A nanobody against a SnoaL-like domain-containing protein

The surface covered by this nanobody took in a stretch of helix, parts of several strands and the loops around them, with aromatic and aliphatic side chains lying among acidic ones. It belonged to our target, a SnoaL-like domain-containing protein from Chloroflexota. All structures and outcomes here were computed rather than measured, and real binding may differ.

The target sequence: MRPSLAWALILLLLPAGCAGRPDDRAAILDLLRQEAQGVVAQDLGALMVLWAEDAVVTDAAHTPDDPSDDLVWRGRDAIRDRYVHLVFPGGAKEAGPLDVRIEVRGDRATAWSTTHIGEEIAPGGDRWTFVRRGGRWLLESLTYNLEPPP

The starting nanobody: QVQLQQSGGGLVQAGGSLRLSCAASGRTPYVPVMGWFRQAPGKEREFVGGIRIRSGITTYADSVRGRFTISRDDAKATVYLQMNSLKPEDTAVYYCATKLGPGYSLALEKMTIWGQGTQVTVSS

A model of the two together, with the target as the first chain:
Amino acid sequence: MRPSLAWALILLLLPAGCAGRPDDRAAILDLLRQEAQGVVAQDLGALMVLWAEDAVVTDAAHTPDDPSDDLVWRGRDAIRDRYVHLVFPGGAKEAGPLDVRIEVRGDRATAWSTTHIGEEIAPGGDRWTFVRRGGRWLLESLTYNLEPPP
Amino acid sequence: QVQLQQSGGGLVQAGGSLRLSCAASGRTPYVPVMGWFRQAPGKEREFVGGIRIRSGITTYADSVRGRFTISRDDAKATVYLQMNSLKPEDTAVYYCATKLGPGYSLALEKMTIWGQGTQVTVSS
């Protein structure tokens, strides 16, 4: 008894359309690298093309169980203002999340990482989300300062 | 630019109390932390304590824990260091400091904006 070619074609279509692929992980890691490089270079143009139009950045203020004290920047304009008024004045000479763990599900992904901005290293500090739109992965959200105080 | 103006300090006898103030002014939308540091003559500047501005969570060096308290008056954009049970070893110039950027580190090398310093002298 031999499986038909139609069955093989159906199976190939399902994995390719619904599951993450090895190049998805590499593209997401490259997104995070570009964000880090843009922060160090203070290259606003390079940074803003990485974010989805409806993206959100949240500062959890080290109180992950209490969202009432969070700071939230919604949309590209607010995120641009955050880079200009908060991030760039910090003057980080090196950046880039460490120990990145990525889970991909279709056209969405989540990453967890150790915060790394200059000499600041904070395990468990970052949660990123990503969306693929028009064949490109974009930053959808960042929540940072997630680790509780000691 | 954020600027920090300190006030308070002076001469006090051992066992006494003082309150230092650090008022922030400027155009930045917020600073994430405020730290207190001190430097005794001939010694390196050291961390005393700090506060995370939004949450109010405080951290203290072991040498001052239980004796010093940090608080904030949101209406005045001012952070206070209440120093109780003062010892001659607390004699130093006290500095408030903050940083720009998104992190909450209170590490001395992260501080980029410093107050002018306030002398505290504790006599025996």
């Amino acid at each position: 008894m031999r499986p038909s070619l139609a069955w093989a074609l159906i199976l190939l279509l399902l994995p390719a359309g619904c599951a993450g692929r090895p190049d998805d992980r590499a593209a997401i890691l490259d997104l995070l690298r570009q964000e880090a490089q843009g922060v160090v270079a203070q290259d606003l143009g390079a940074l803003m093309v990485l974010w989805a139009e409806d993206a959100v950045v949240t500062d959890a203020a080290h109180t992950p169980d209490d969202p009432s004290d969070d700071l939230v920047w919604r949309g590209r304009d607010a995120i641009r203002d955050r880079y200009v008024h908060l991030v760039f004045p910090g003057g980080a000479k090196e950046a880039g999340p460490l120990d990145v763990r990525i889970e991909v599900r279709g056209d969405r992904a989540t990453a967890w990482s150790t915060t790394h901005i200059g000499e600041e290293i904070a395990p468990g500090g970052d949660r990123w989300t990503f969306v693929r739109r028009g064949g490109r992965w974009l930053l959808e959200s960042l929540t940072y300062n997630l680790e509780p105080p000691p | 630019q954020v600027q920090l103006q300190q006030s308070g300090g002076g001469l006090v006898q051992a066992g006494g109390s003082l309150r230092l103030s650090c008022a922030a002014s400027g155009r930045t939308p917020y600073v994430p932390v405020m730290g207190w540091f001190r430097q005794a003559p001939g010694k390196e500047r050291e961390f005393v304590g700090g506060i995370r501005i939004r949450s109010g969570i405080t951290t203290y060096a072991d040498s001052v824990r239980g004796r010093f308290t940090i608080s904030r008056d949101d209406a005045k954009a001012t952070v206070y260091l209440q120093m109780n049970s003062l010892k001659p070893e607390d004699t130093a110039v006290y500095y408030c400091a903050t940083k720009l950027g998104p992190g909450y580190s209170l590490a001395l090398e992260k501080m980029t904006i410093w107050g002018q310093g306030t002398q505290v002298t504790v006599s025996s």

Numbering runs sequentially along each chain, without an antibody scheme. At the outset, binder Tyr30 in CDR1 lay against target Leu71, Trp73 and Leu86, while CDR2 met target His62, Leu71 and Pro149. CDR3 made backbone hydrogen bonds to target Leu86, Glu120 and Asn145. Each step was made on, and compared with, the best design so far, which I will call the parent sequence.

The first step, Pro29Leu in CDR1, was predicted to be affinity-enhancing. Proline had made no lasting contact, whereas leucine reached target Leu71. Nearby, binder Arg27 and Tyr30 settled against target His85, and Tyr30 gained a hydrogen bond to target Trp73, although binder Tyr104 lost its backbone bond to target Glu120. Replacing the rigid proline may have let the whole loop fit better. The edit was carried forward.

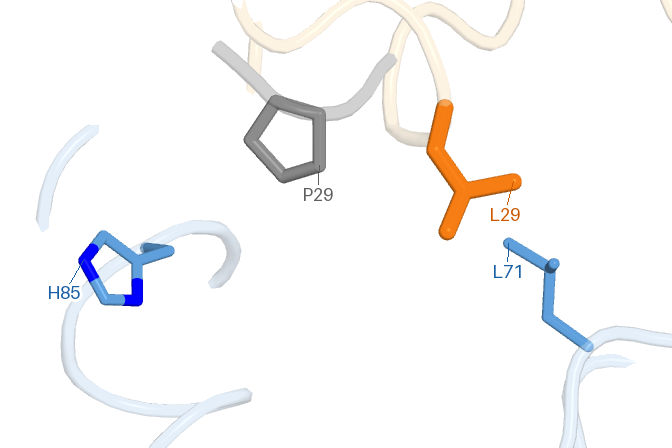
Pro29Leu beside target Leu71 and His85, with the old side chain gray, the new one orange and target residues blue. Each close-up shows one of several predicted models, with close polar atoms joined by dashes; some don't hold up in repeat predictions, and the text doesn't count them.

Leu100Asn, in CDR3, was expected to weaken binding. Both side chains rested against target Pro89, and binder Pro102 even gained contact with target Leu86. A proline ring offers little to a polar amide, so leucine was probably the more suitable neighbor. Leu100 stayed.

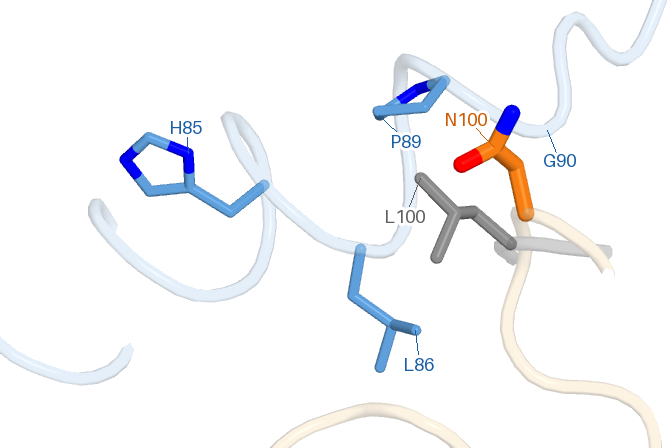
Leu100Asn with target His85, Leu86, Pro89 and Gly90.

When Arg27Phe + Arg52Ile + Ile57Met + Tyr104Arg went into the binder, predicted affinity fell. In CDR1, position 27 let go of target His85, and Tyr30 lost its hydrogen bond to target Trp73. In CDR2, position 52 left target His62 and only grazed Ala61, while position 57 lost target Pro149. In CDR3, Arg104 kept target Asn145 and formed a salt bridge with Glu147, but gave up Asp59, Ala61 and His62. With losses in all three loops, no single edit could be blamed, and none was kept.

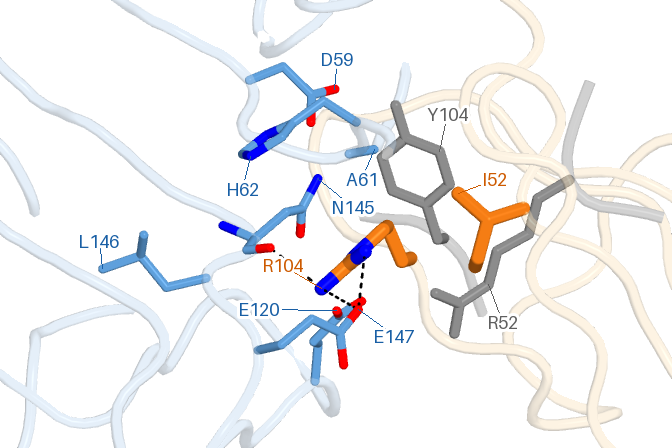
Tyr104Arg and Arg52Ile among target residues including Asp59, Ala61, His62, Asn145 and Glu147.

For Arg52Met, the prediction was a gain in affinity. Arginine had leaned on target His62; methionine held that contact and added target Pro149. A flexible, uncharged chain plausibly suited the space by those two rings. This CDR2 edit joined the parent sequence.

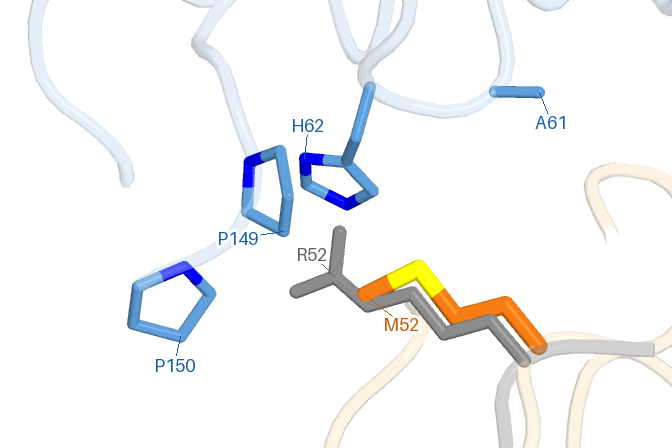
Arg52Met with target Ala61, His62, Pro149 and Pro150.

Tyr104Arg, now on its own, was expected to weaken binding. Arginine retained contact with target Ala61, His62 and Asn145, and replaced tyrosine's hydrogen bond to target Asp59 with a salt bridge. That trade can look attractive, but charged groups are costly to strip of water, and the flat ring with its hydroxyl probably fitted this spot better. Tyrosine remained.

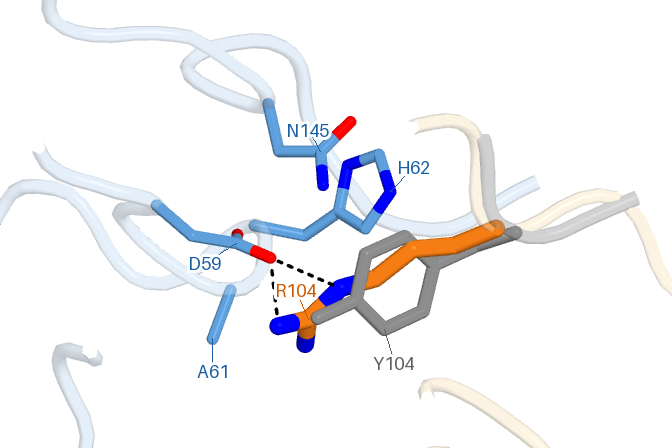
Tyr104Arg with target Asp59, Ala61, His62 and Asn145.

With Leu100Gly + Gly101Pro + Pro102Gln + Ser105Asn in CDR3, predicted affinity fell sharply. The variant could not be placed reliably on the target, so we had only the old contacts to reason from. Binder Leu100 had covered target Pro89, and binder Gly101 had bonded backbone to backbone with target Leu86. Binder Pro102 had nestled against target Ile117 and Tyr144 while bonding to Asn145, and binder Ser105 had just brushed target Glu120. Moving glycines and prolines likely reshaped the loop, though the edits could not be judged separately. All were discarded.

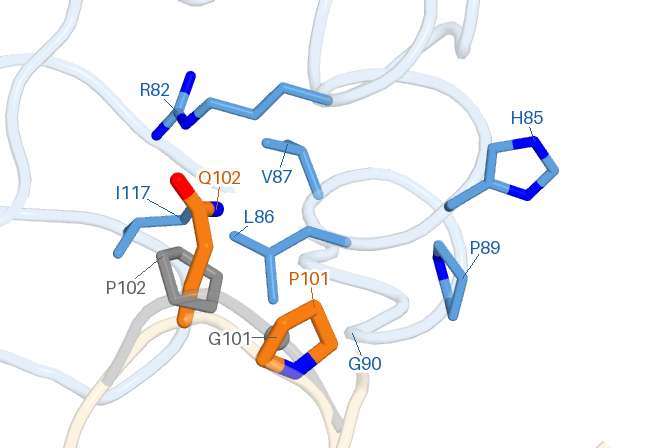
Pro102Gln and Gly101Pro, laid onto the parent's pose, near target residues including Leu86, Pro89 and Ile117.

Pro32Glu + Met52Arg + Ser105Asn + Leu106Phe was computed to be strongly affinity-reducing. Again no trustworthy bound arrangement emerged. In the parent sequence, Pro32 in CDR1 and Leu106 in CDR3 had lacked stable contacts, Ser105 had grazed target Glu120, and Met52 had met target His62 and Pro149. Undoing the earlier gain at position 52 may have contributed, as may a new negative charge near an acidic surface, but the contacts did not explain so large a drop. The parent sequence stood.

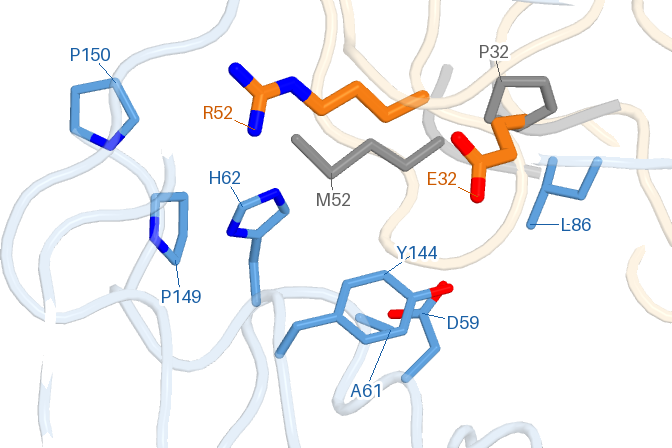
Met52Arg and Pro32Glu with target residues including Asp59, His62, Leu86 and Pro149.

Arg54Ile, in CDR2, was expected to weaken binding greatly. Arginine had hydrogen-bonded to the backbone of target Asp69 and Asp70 and lain along Leu71; with isoleucine, the binder's placement became uncertain. The lost bonds were one possible cause, and a poor fit of the branched side chain in this loop was another. The edit was dropped.

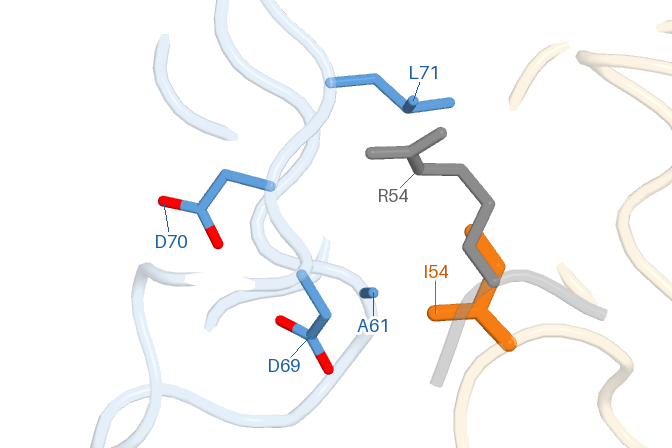
Arg54Ile with target Ala61, Asp69, Asp70 and Leu71.

When Pro32Leu + Met34Ile + Ile57Thr + Gly103Met went in, predicted affinity rose. In CDR3, Gly103 had scarcely reached target Glu120, whereas methionine lay across Thr115, Ile117 and Glu120, and neighboring binder Pro102 gained target Leu86. In CDR1, Leu32 made new, light contact with target Asp59 and Leu86, while position 34 still had no steady partner. In CDR2, Thr57 kept only a faint touch on target Pro149. The surface buried by Met103 was a tempting explanation, but no variant isolated it. All four edits entered the parent sequence.

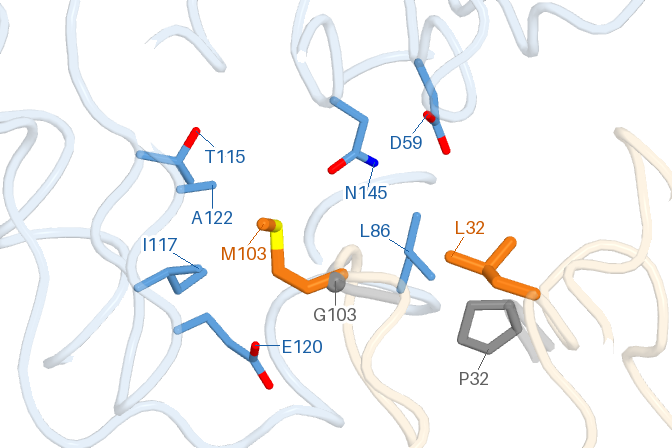
Gly103Met and Pro32Leu with target residues including Asp59, Leu86, Thr115, Ile117 and Glu120.

The prediction for Tyr30Gly was a large loss of affinity. This CDR1 tyrosine had been sitting among target Leu71, Trp73, His85 and Leu86, with hydrogen bonds to Trp73 and Asp81. Glycine only skimmed target Leu86, and binder Leu29 lost its hold on target Leu71 too. The ring apparently both filled this patch and supported its own loop, and it was retained.

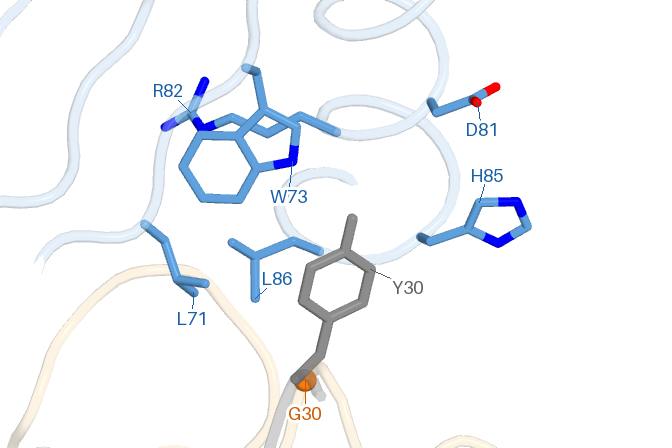
Tyr30Gly with target Leu71, Trp73, Asp81, Arg82, His85 and Leu86.

Arg27Leu, also in CDR1, was expected to leave binding about as it was. Arginine had rested against target His85 and hydrogen-bonded to it. Leucine hardly reached that residue, and binder Tyr30 lost its bond to target Asp81. Those hydrogen bonds seemed to be worth little, perhaps because water could replace them. The parent sequence kept Arg27.

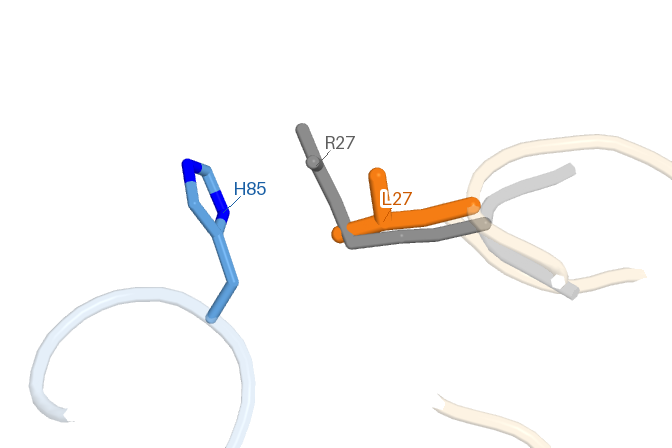
Arg27Leu beside target His85.

With Tyr30Leu in the binder, modelled affinity fell. Leucine preserved contact with target His85 and Leu86, but lost Leu71, Trp73 and the tyrosine's hydrogen bonds, and binder Leu29 again came off target Leu71. The penalty was milder than with glycine, suggesting that a smaller hydrophobic side chain could do part of the job. The edit was set aside.

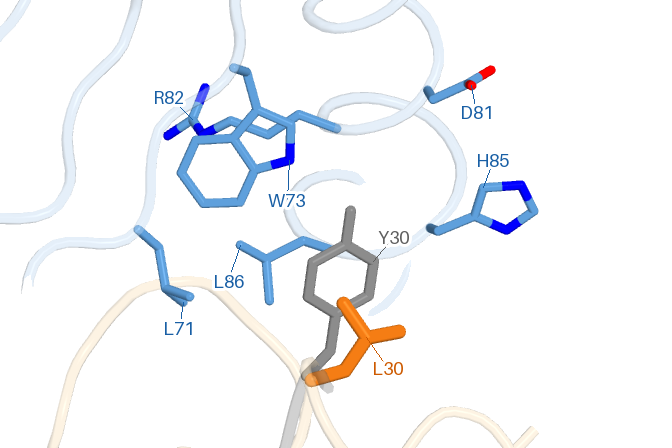
Tyr30Leu with target Leu71, Trp73, Asp81, Arg82, His85 and Leu86.

Tyr30Lys was predicted to be strongly affinity-reducing. No dependable complex was found, so there were no new contacts to inspect. Although target Asp81 had been within the tyrosine's reach, a flexible, charged chain was presumably a poor substitute among the target's leucines and aromatic rings. Tyr30 stayed.

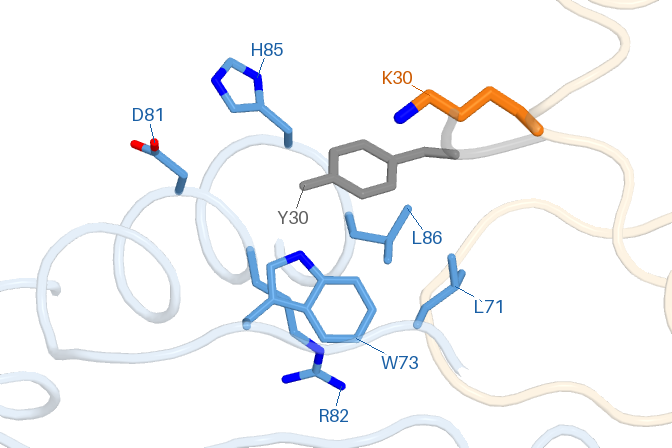
Tyr30Lys with target Leu71, Trp73, Asp81, Arg82, His85 and Leu86.

Arg54Pro was expected to leave binding roughly unchanged. Proline kept target Leu71 but gave up arginine's contact and backbone hydrogen bond with target Asp69, while binder Leu29 lost target Leu71. Lost hydrogen bonds alone therefore seemed unlikely to explain the isoleucine result. Proline may have suited the shape of CDR2 better than isoleucine did, though the two were tried in different parent sequences. Arg54 was kept.

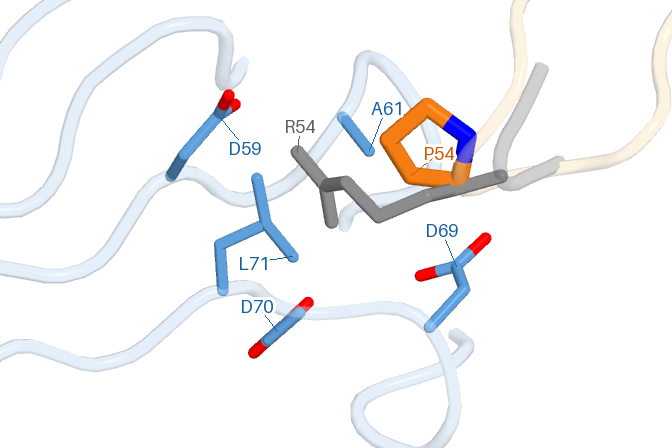
Arg54Pro with target Asp59, Ala61, Asp69, Asp70 and Leu71.

When Lys110Arg went into CDR3, predicted affinity held about level. Both residues formed a salt bridge with target Glu119. Arginine also bonded to that residue's backbone and lay against target Glu119 and Glu120, yet these extras brought no clear benefit. Either positive side chain appeared adequate, and lysine remained.

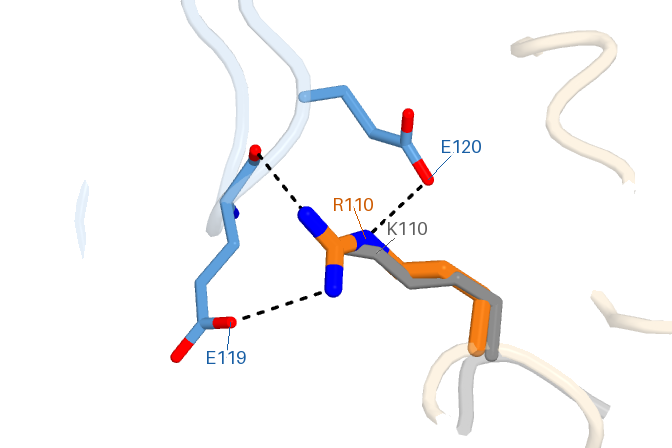
Lys110Arg with target Glu119 and Glu120.

The best design overall thus carried Pro29Leu + Pro32Leu + Met34Ile + Arg52Met + Ile57Thr + Gly103Met. It was predicted to bind far better than the starting nanobody, and its interface was modelled with confidence.

Its sequence: QVQLQQSGGGLVQAGGSLRLSCAASGRTLYVLVIGWFRQAPGKEREFVGGIMIRSGTTTYADSVRGRFTISRDDAKATVYLQMNSLKPEDTAVYYCATKLGPMYSLALEKMTIWGQGTQVTVSS

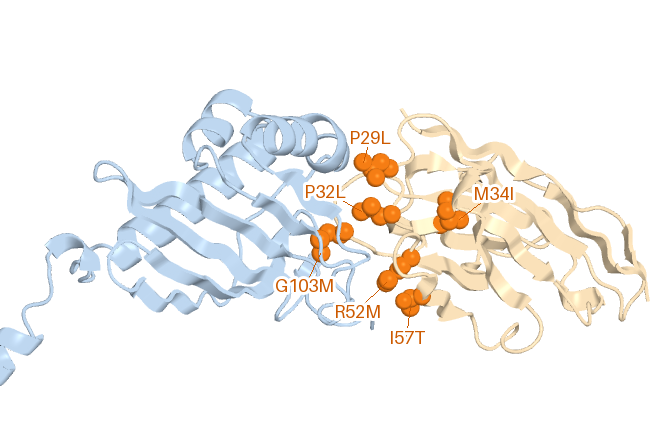
The whole final complex, with the target pale blue, the binder pale orange and the side chains that differ from the start as orange spheres.

So what did this target want from a binder? The predictions favored two tyrosines: Tyr30 against target Leu71, Trp73, His85 and Leu86, and Tyr104 against target Asp59, Ala61, His62 and Asn145. Around them they favored hydrophobic side chains, with Leu29 by target Leu71, Met52 by target Pro149 and Leu100 by target Pro89. The best design also kept binder Gly101 and Pro102 with their backbone hydrogen bonds, and placed Met103 over target Ile117, although the evidence for those came from grouped edits. There was more latitude elsewhere in the binder, where position 27 tolerated leucine, 54 proline and 110 arginine.

The predictions argued against shrinking or charging binder position 30, putting isoleucine at 54 or asparagine at 100, and rewriting the glycine and proline stretch of CDR3 wholesale. They also disfavored trading Tyr104 for arginine, even when that created a salt bridge.